Nanobody substitutions against a CdiI immunity protein

The target is a bacterial CdiI immunity protein domain-containing protein: MINSFESNFPQMYQFLGAWFSDLDYEDLTYKEVVKNYKKAAKSQEIDLLKLEFKEILTKKTIDYKYISHLSNIYFEDETDLLKWLNEIFVYLEKE

Starting nanobody binder, numbered sequentially: EVQLVESGGGVVQPGGSLRLSCVASRIAFSIDFMAWYRQTPGNQRDWLATIFPGDITVYADSVKGRFTVSRDNAKNTVYLQMNSLRPEDTALYYCRDYIGDYWGQGTLVTVSS

This is the structural model for those sequences.
Amino acid sequence: MINSFESNFPQMYQFLGAWFSDLDYEDLTYKEVVKNYKKAAKSQEIDLLKLEFKEILTKKTIDYKYISHLSNIYFEDETDLLKWLNEIFVYLEKE
Amino acid sequence: EVQLVESGGGVVQPGGSLRLSCVASRIAFSIDFMAWYRQTPGNQRDWLATIFPGDITVYADSVKGRFTVSRDNAKNTVYLQMNSLRPEDTALYYCRDYIGDYWGQGTLVTVSS
Repeated sequence: MINSFESNFPQMYQFLGAWFSDLDYEDLTYKEVVKNYKKAAKSQEIDLLKLEFKEILTKKTIDYKYISHLSNIYFEDETDLLKWLNEIFVYLEKE
Repeated sequence: EVQLVESGGGVVQPGGSLRLSCVASRIAFSIDFMAWYRQTPGNQRDWLATIFPGDITVYADSVKGRFTVSRDNAKNTVYLQMNSLRPEDTALYYCRDYIGDYWGQGTLVTVSS
């Protein structure tokens, strides 16, 4: 299960696990986290992440509990996760 | 290839309502993952609302409770119902297909007293 997500969505796995899991210590908004990610990542990595976002947002088999665990963010249900992911994707697309 | 054509924009008084339409006009094209954005001069496009497969909808906080996105698959059309319009809602409104990354040309909404 865990290997399947990391194998299929390596950029998303790294993004959620590395950039959001320790957020409690940094007092940053999600928009600020995305801005910092974009400063650190190569443009090719950002493009691949955007493609993974689109695939995940179109898929019906999103396990919001798994994503909550990976990101250390509480999601109440699938709709809550989809809204959050859509907002993050919008932040990724802004300059 | 998909063409997205927005319509329904116009001039309306504050507190008024408009319904925007976005028609996908060329291909047996899924309108399952569509969004509405708006743009004011000199600014980037702002996301407003998304409709996902299974009719799940999400909204930006600025429009939640006032705007409703819906879909009519038989007409290959996505709608944005805009109620309680305010002068700050004045903008060019775009629909977007996330799957193919297509955008419409926009329809202008002006809210003016």

All structures and binding effects are computed predictions, with no experimental measurement behind them.

1. The threonine 50 to isoleucine, arginine 96 to lysine and tyrosine 98 to tryptophan variant is dropped; it is predicted to bind far worse. Originally, binder Thr50 hydrogen-bonds to target Asn86, Arg96 forms a salt bridge with target Glu93, and Tyr98 rests against target Phe89. The variant cannot be placed reliably, and no single substitution can be blamed.

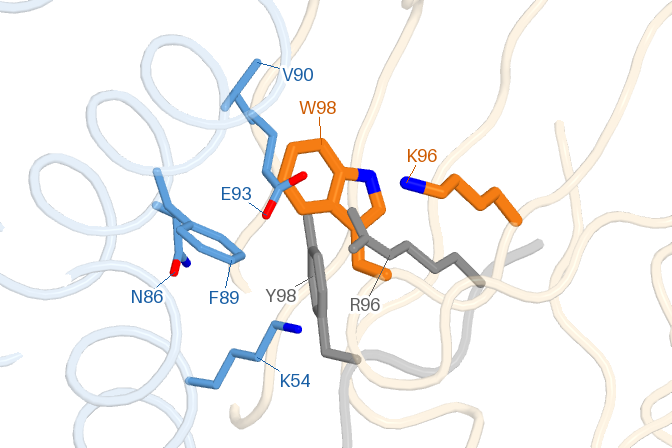
Tyrosine 98 to tryptophan and arginine 96 to lysine (old side chains gray, new orange), with target Lys54, Phe89 and Glu93 (blue). Throughout, dashed lines are the polar contacts of just the one model drawn; the text goes by what most predictions agree on, which may be fewer bonds.

2. As for phenylalanine 52 to glycine, the binder ends up with far worse predicted binding. This CDR2 ring lies against target Leu57, Leu82 and Asn86. Glycine leaves no dependable binding mode, plausibly because nothing covers the two hydrophobic leucines.

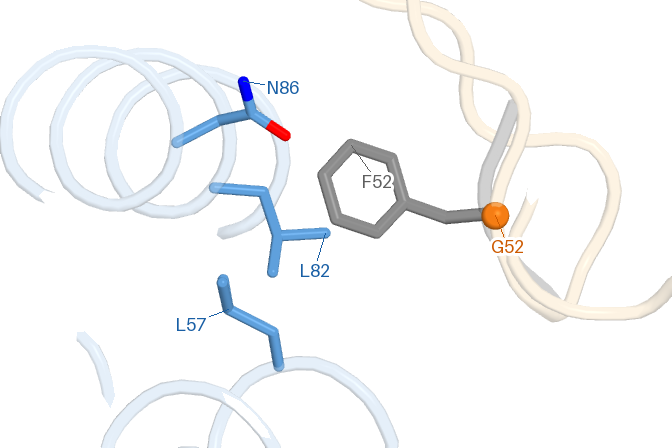
Phenylalanine 52 to glycine, overlaid on the earlier pose, with target Leu57, Leu82 and Asn86.

3. Phenylalanine 33 to leucine and valine 58 to asparagine on the binder: predicted binding is up, and both carry forward. In CDR1, Leu33 keeps the contacts with target Leu57 and Thr58. In CDR2, Asn58 meets target Lys83 as valine does, but adds hydrogen bonds to its backbone and to target Asn86 and Glu87. These may outweigh losses that include the salt bridge from binder Asp61 to target Lys83, although neither substitution is isolated.

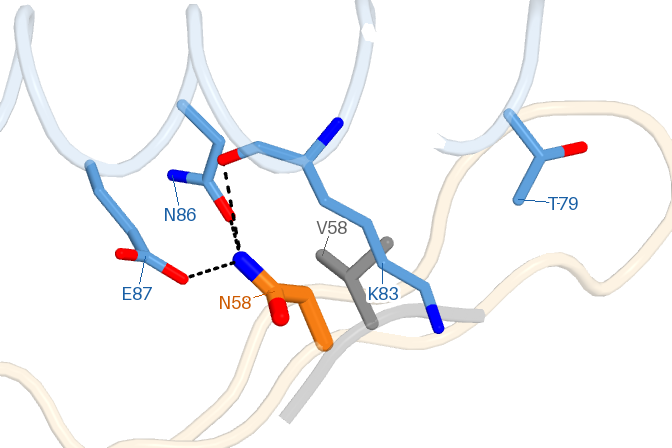
Valine 58 to asparagine, with target Lys83, Asn86 and Glu87.

4. Against the target, the phenylalanine 52 to glycine, asparagine 58 to serine and arginine 96 to lysine variant is predicted to perform far worse than the running best. No credible complex emerges. Losing the ring may suffice, and serine may be too short for asparagine's hydrogen bonds.

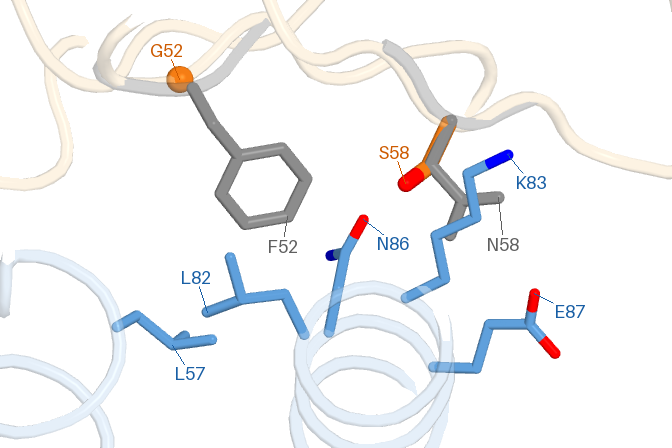
Asparagine 58 to serine and phenylalanine 52 to glycine, overlaid on the earlier pose, with target Leu82, Lys83 and Asn86.

5. The threonine 57 to isoleucine variant is dropped; its computed binding is far worse. Binder Thr57 only grazes target Lys83, yet the variant has no reliable placement. The contacts do not explain this.

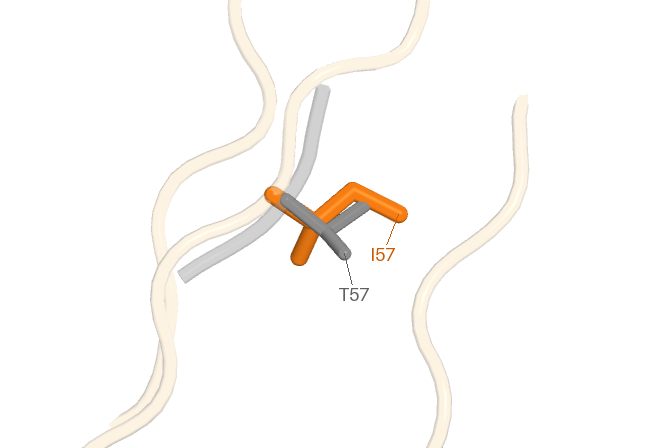
Threonine 57 to isoleucine, overlaid on the earlier pose.

6. As for phenylalanine 52 to serine and arginine 96 to serine, predicted binding ends up far worse. The bound arrangement is uncertain, but small polar serines probably replace neither the ring against target Leu82 nor the charge paired with target Glu93.

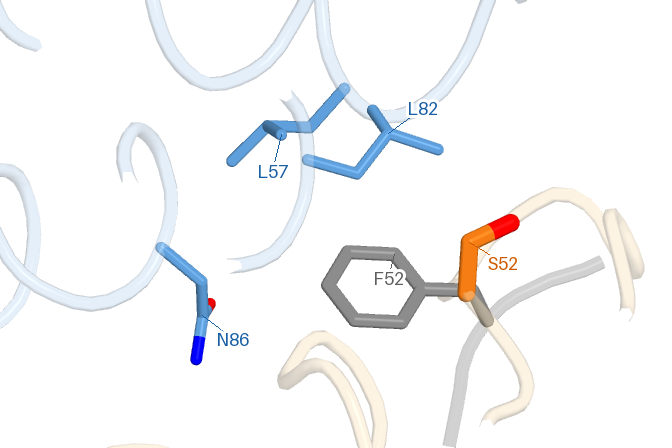
Phenylalanine 52 to serine, with target Leu57, Leu82 and Asn86.

7. Asparagine 58 to phenylalanine and aspartate 101 to tyrosine on the binder: modelled binding is sharply down. Phe58 contacts target Thr79, Leu82 and Lys83 without asparagine's hydrogen bonds, while Tyr101 exchanges a salt bridge with target Lys54 for packing. Bulk appears a poor replacement for these polar interactions.

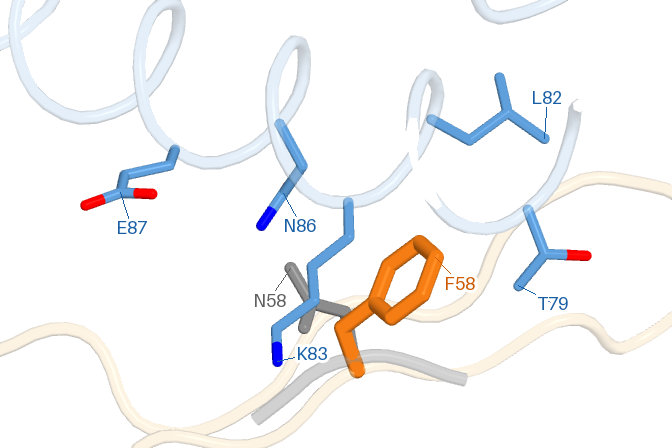
Asparagine 58 to phenylalanine, with target Thr79, Leu82 and Lys83.

8. The glycine 54 to asparagine, threonine 57 to isoleucine and asparagine 58 to isoleucine variant is predicted to perform worse than the running best. Binder Asn54 only brushes target Lys60, Glu78 and Leu82, and Ile57 makes no lasting contact. Ile58 still meets target Lys83 but lacks the hydrogen bonds, a loss that new packing elsewhere apparently cannot offset.

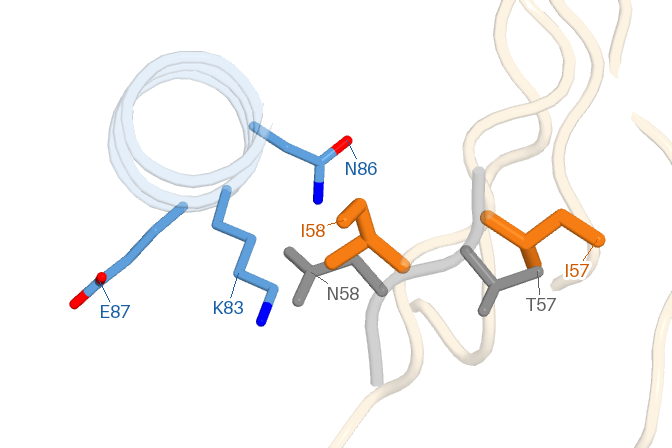
Asparagine 58 and threonine 57 to isoleucine, with target Lys83, Asn86 and Glu87.

9. The isoleucine 31 to serine, glycine 54 to arginine and glycine 100 to tyrosine variant is kept as the running best; it is predicted to bind better. Where glycine has no steady partner, the long, positive Arg54 forms a salt bridge with target Glu78 and hydrogen-bonds to the backbone of target Lys60. Binder positions 31 and 100 remain without stable contacts, so arginine is the likeliest contributor, though untested alone.

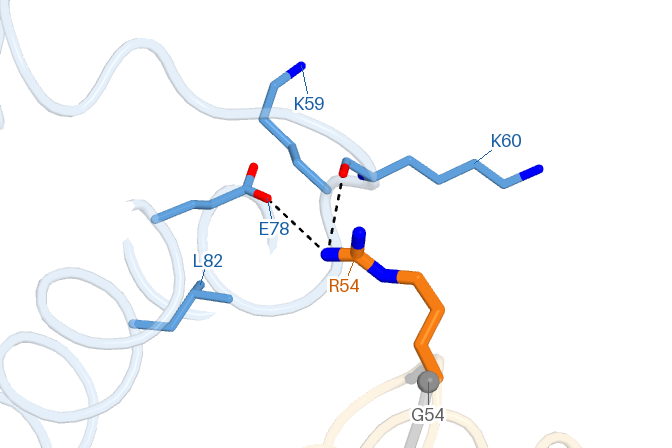
Glycine 54 to arginine, with target Lys60 and Glu78.

10. As for asparagine 58 to isoleucine, the binder ends up with far worse computed binding. Ile58 sits against target Lys83 and Asn86, but the hydrogen bonds to both and to target Glu87 disappear. This lone substitution between similarly sized residues suggests that the amide is what matters.

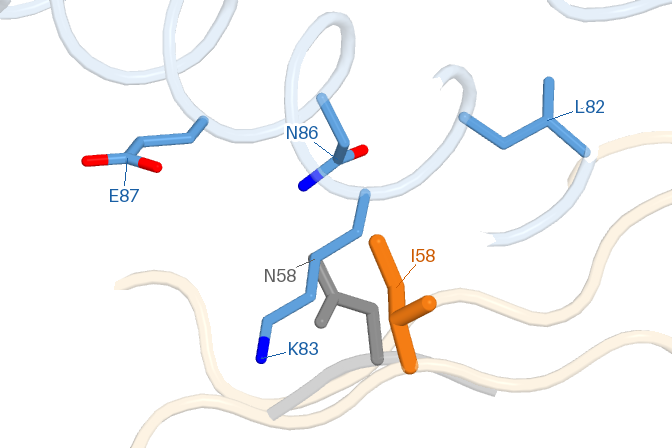
Asparagine 58 to isoleucine, with target Lys83, Asn86 and Glu87.

11. Isoleucine 56 to serine and arginine 96 to tyrosine on the binder: predicted binding is far below the running best. Ser56 loses faint contacts with target Thr79 and Leu82. Uncharged Tyr96 merely skims target Lys54 and gives up the salt bridge with target Glu93, probably the greater cost.

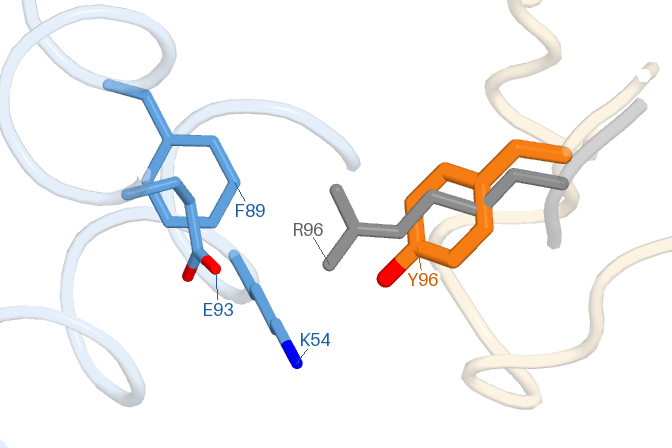
Arginine 96 to tyrosine, with target Lys54, Phe89 and Glu93.

12. Against the target, the threonine 57 to tyrosine and arginine 96 to histidine variant is expected to perform far worse than the running best. Tyr57, like threonine, hardly engages target Lys83. The shorter, mostly neutral His96 loses target Glu93, and other contacts lapse, including binder Phe52 with target Leu57.

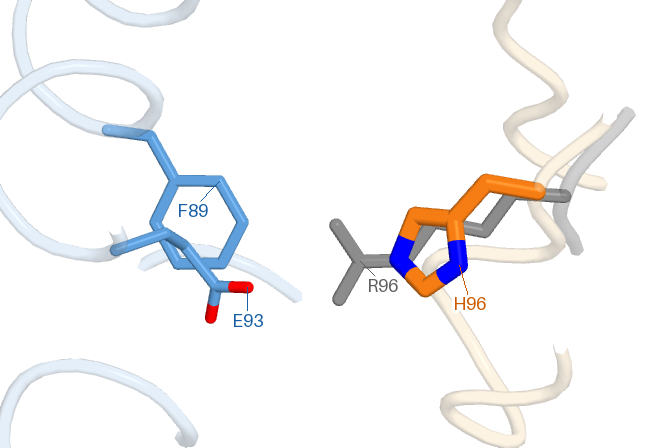
Arginine 96 to histidine, with target Phe89 and Glu93.

13. The threonine 57 to glutamate and arginine 96 to histidine variant is dropped; it is predicted to bind worse. His96 again loses target Glu93, and Glu57 only grazes target Lys83 despite their opposite charges. The other contacts survive, which may explain the milder decline than in variant 12.

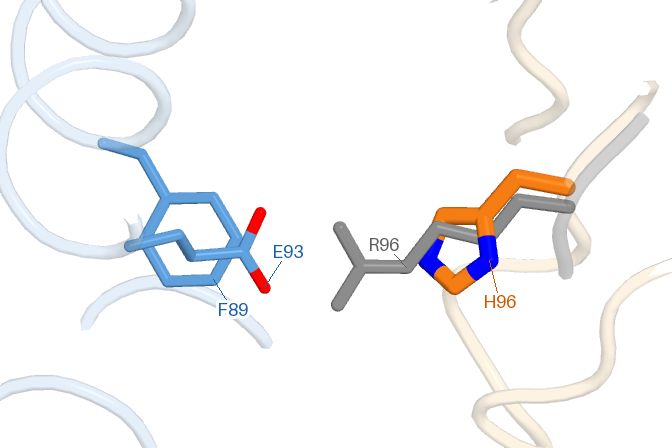
Arginine 96 to histidine, with target Phe89 and Glu93.

14. As for tyrosine 98 to valine, the binder ends up with better predicted binding and becomes the running best. Tyr98 by now touches the target only lightly, whereas Val98 packs against target Phe89 and hydrogen-bonds through its backbone to target Lys54. Binder Ile99 gains contact with that lysine, although Asp101 loses its salt bridge to it. The smaller side chain may let CDR3 settle closer.

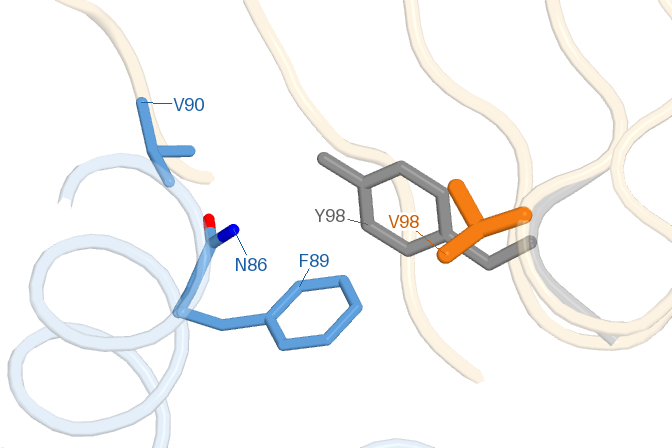
Tyrosine 98 to valine, with target Asn86, Phe89 and Val90.

15. Isoleucine 56 to threonine, tyrosine 59 to glutamate and aspartate 101 to arginine on the binder: computed binding is steeply down. The original residues touch the target faintly at most, and the variant yields no trustworthy complex. Repulsion between Arg101 and target Lys54 is conceivable, but the contacts leave the cause open.

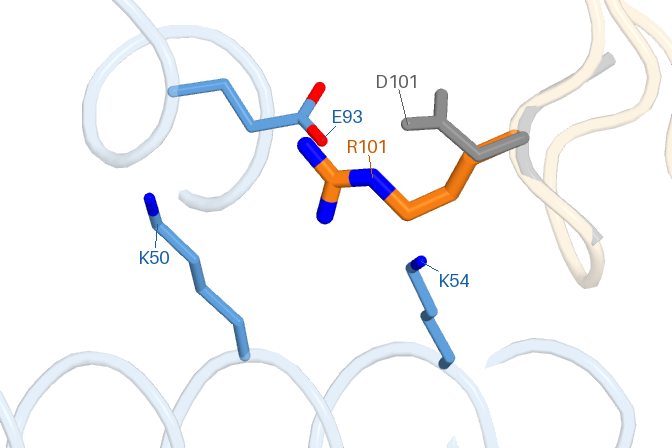
Aspartate 101 to arginine, overlaid on the earlier pose, with target Lys50, Lys54 and Glu93.

16. The aspartate 32 to leucine, phenylalanine 52 to valine and threonine 57 to alanine variant is predicted to perform far worse than the running best. Binder positions 32 and 57 still make little or no contact. Val52 scarcely reaches target Leu57 and Asn86 and loses target Leu82, suggesting that this position needs size as well as hydrophobicity.

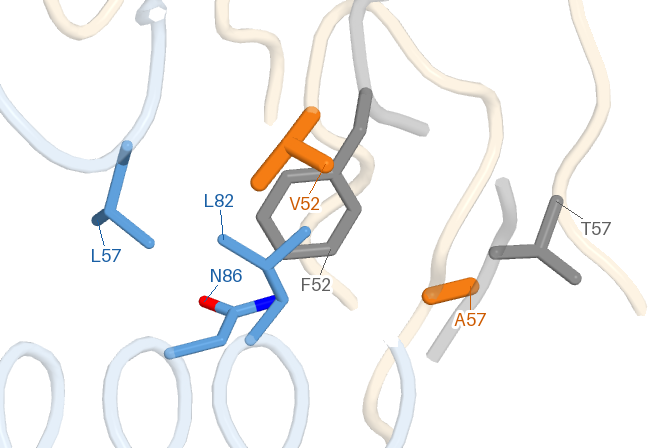
Phenylalanine 52 to valine and threonine 57 to alanine, with target Leu57, Leu82 and Asn86.

17. The asparagine 58 to leucine and tyrosine 59 to histidine variant is dropped; its modelled binding is far worse. Neither residue at position 59 steadily engages the target. Leu58 lies against target Lys83 and Asn86 without hydrogen bonds, and binder Thr50 also loses target Asn86, again implicating this polar network.

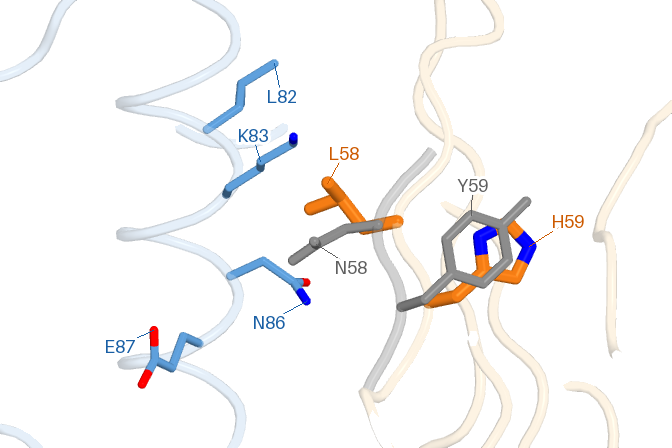
Asparagine 58 to leucine and tyrosine 59 to histidine, with target Lys83, Asn86 and Glu87.

18. As for phenylalanine 29 to isoleucine and threonine 57 to isoleucine, the binder is predicted to bind about as well as before, and neither is kept. Position 29 still lacks a steady contact, and position 57 still brushes target Lys83. The contacts do not reveal why Ile57 is tolerated here but not in variant 5.

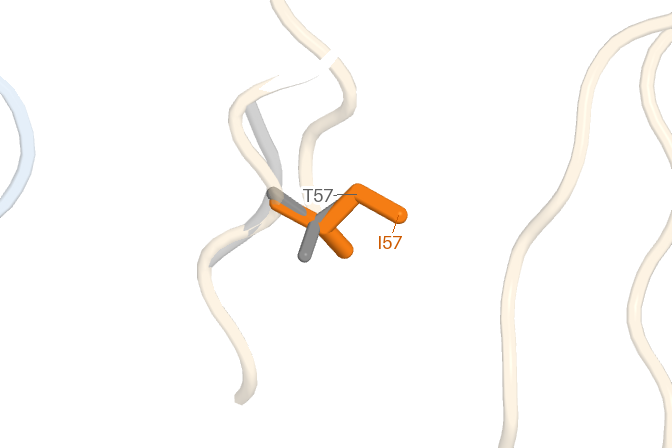
Threonine 57 to isoleucine, with no target residue near enough to draw.

19. Threonine 57 to leucine and isoleucine 99 to leucine on the binder: predicted binding is roughly flat, and the running best stands. Leu57 stays marginal, and Leu99 preserves its isomer's packing against target Lys54 and Thr58. A salt bridge from binder Asp46 to target Lys94 appears as Val98 loses its backbone hydrogen bond, perhaps an even exchange.

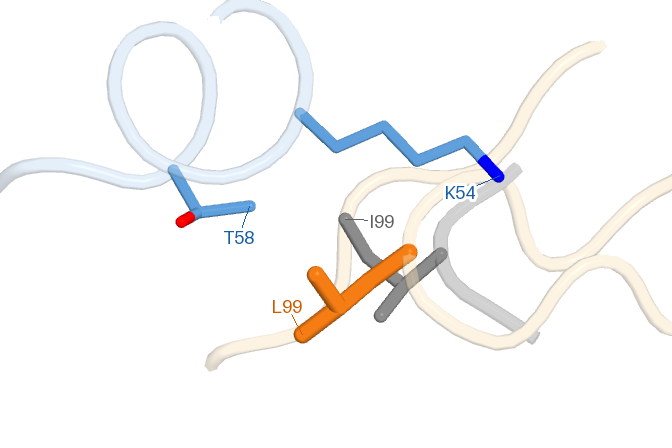
Isoleucine 99 to leucine, with target Lys54 and Thr58.

The overall best is variant 14, which includes the substitutions of variants 3 and 9 and is predicted to bind far better than the start: EVQLVESGGGVVQPGGSLRLSCVASRIAFSSDLMAWYRQTPGNQRDWLATIFPRDITNYADSVKGRFTVSRDNAKNTVYLQMNSLRPEDTALYYCRDVIYDYWGQGTLVTVSS

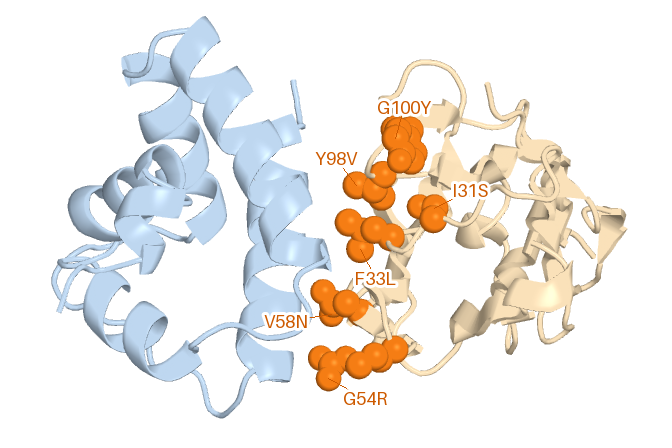
The final complex, with the target pale blue, the binder pale orange and side chains that differ from the start as orange spheres.

The predictions favor a binder that combines hydrophobic packing with specific polar contacts on this largely helical site. In CDR2, they favor a large hydrophobic ring at 52 over target Leu57 and Leu82, and asparagine at 58 bonding to target Lys83, Asn86 and Glu87. In CDR3, they favor arginine at 96 for target Glu93 and compact valine at 98 against target Phe89, with isoleucine or leucine at 99. Less directly supported are binder Arg54 opposite target Glu78, Thr50 bonding to target Asn86, Leu33 against target Leu57, and framework Trp47 against target Val90. The predictions argue against shrinking binder position 52, making 58 hydrophobic or replacing Arg96, and show no gain in any variant that alters 57.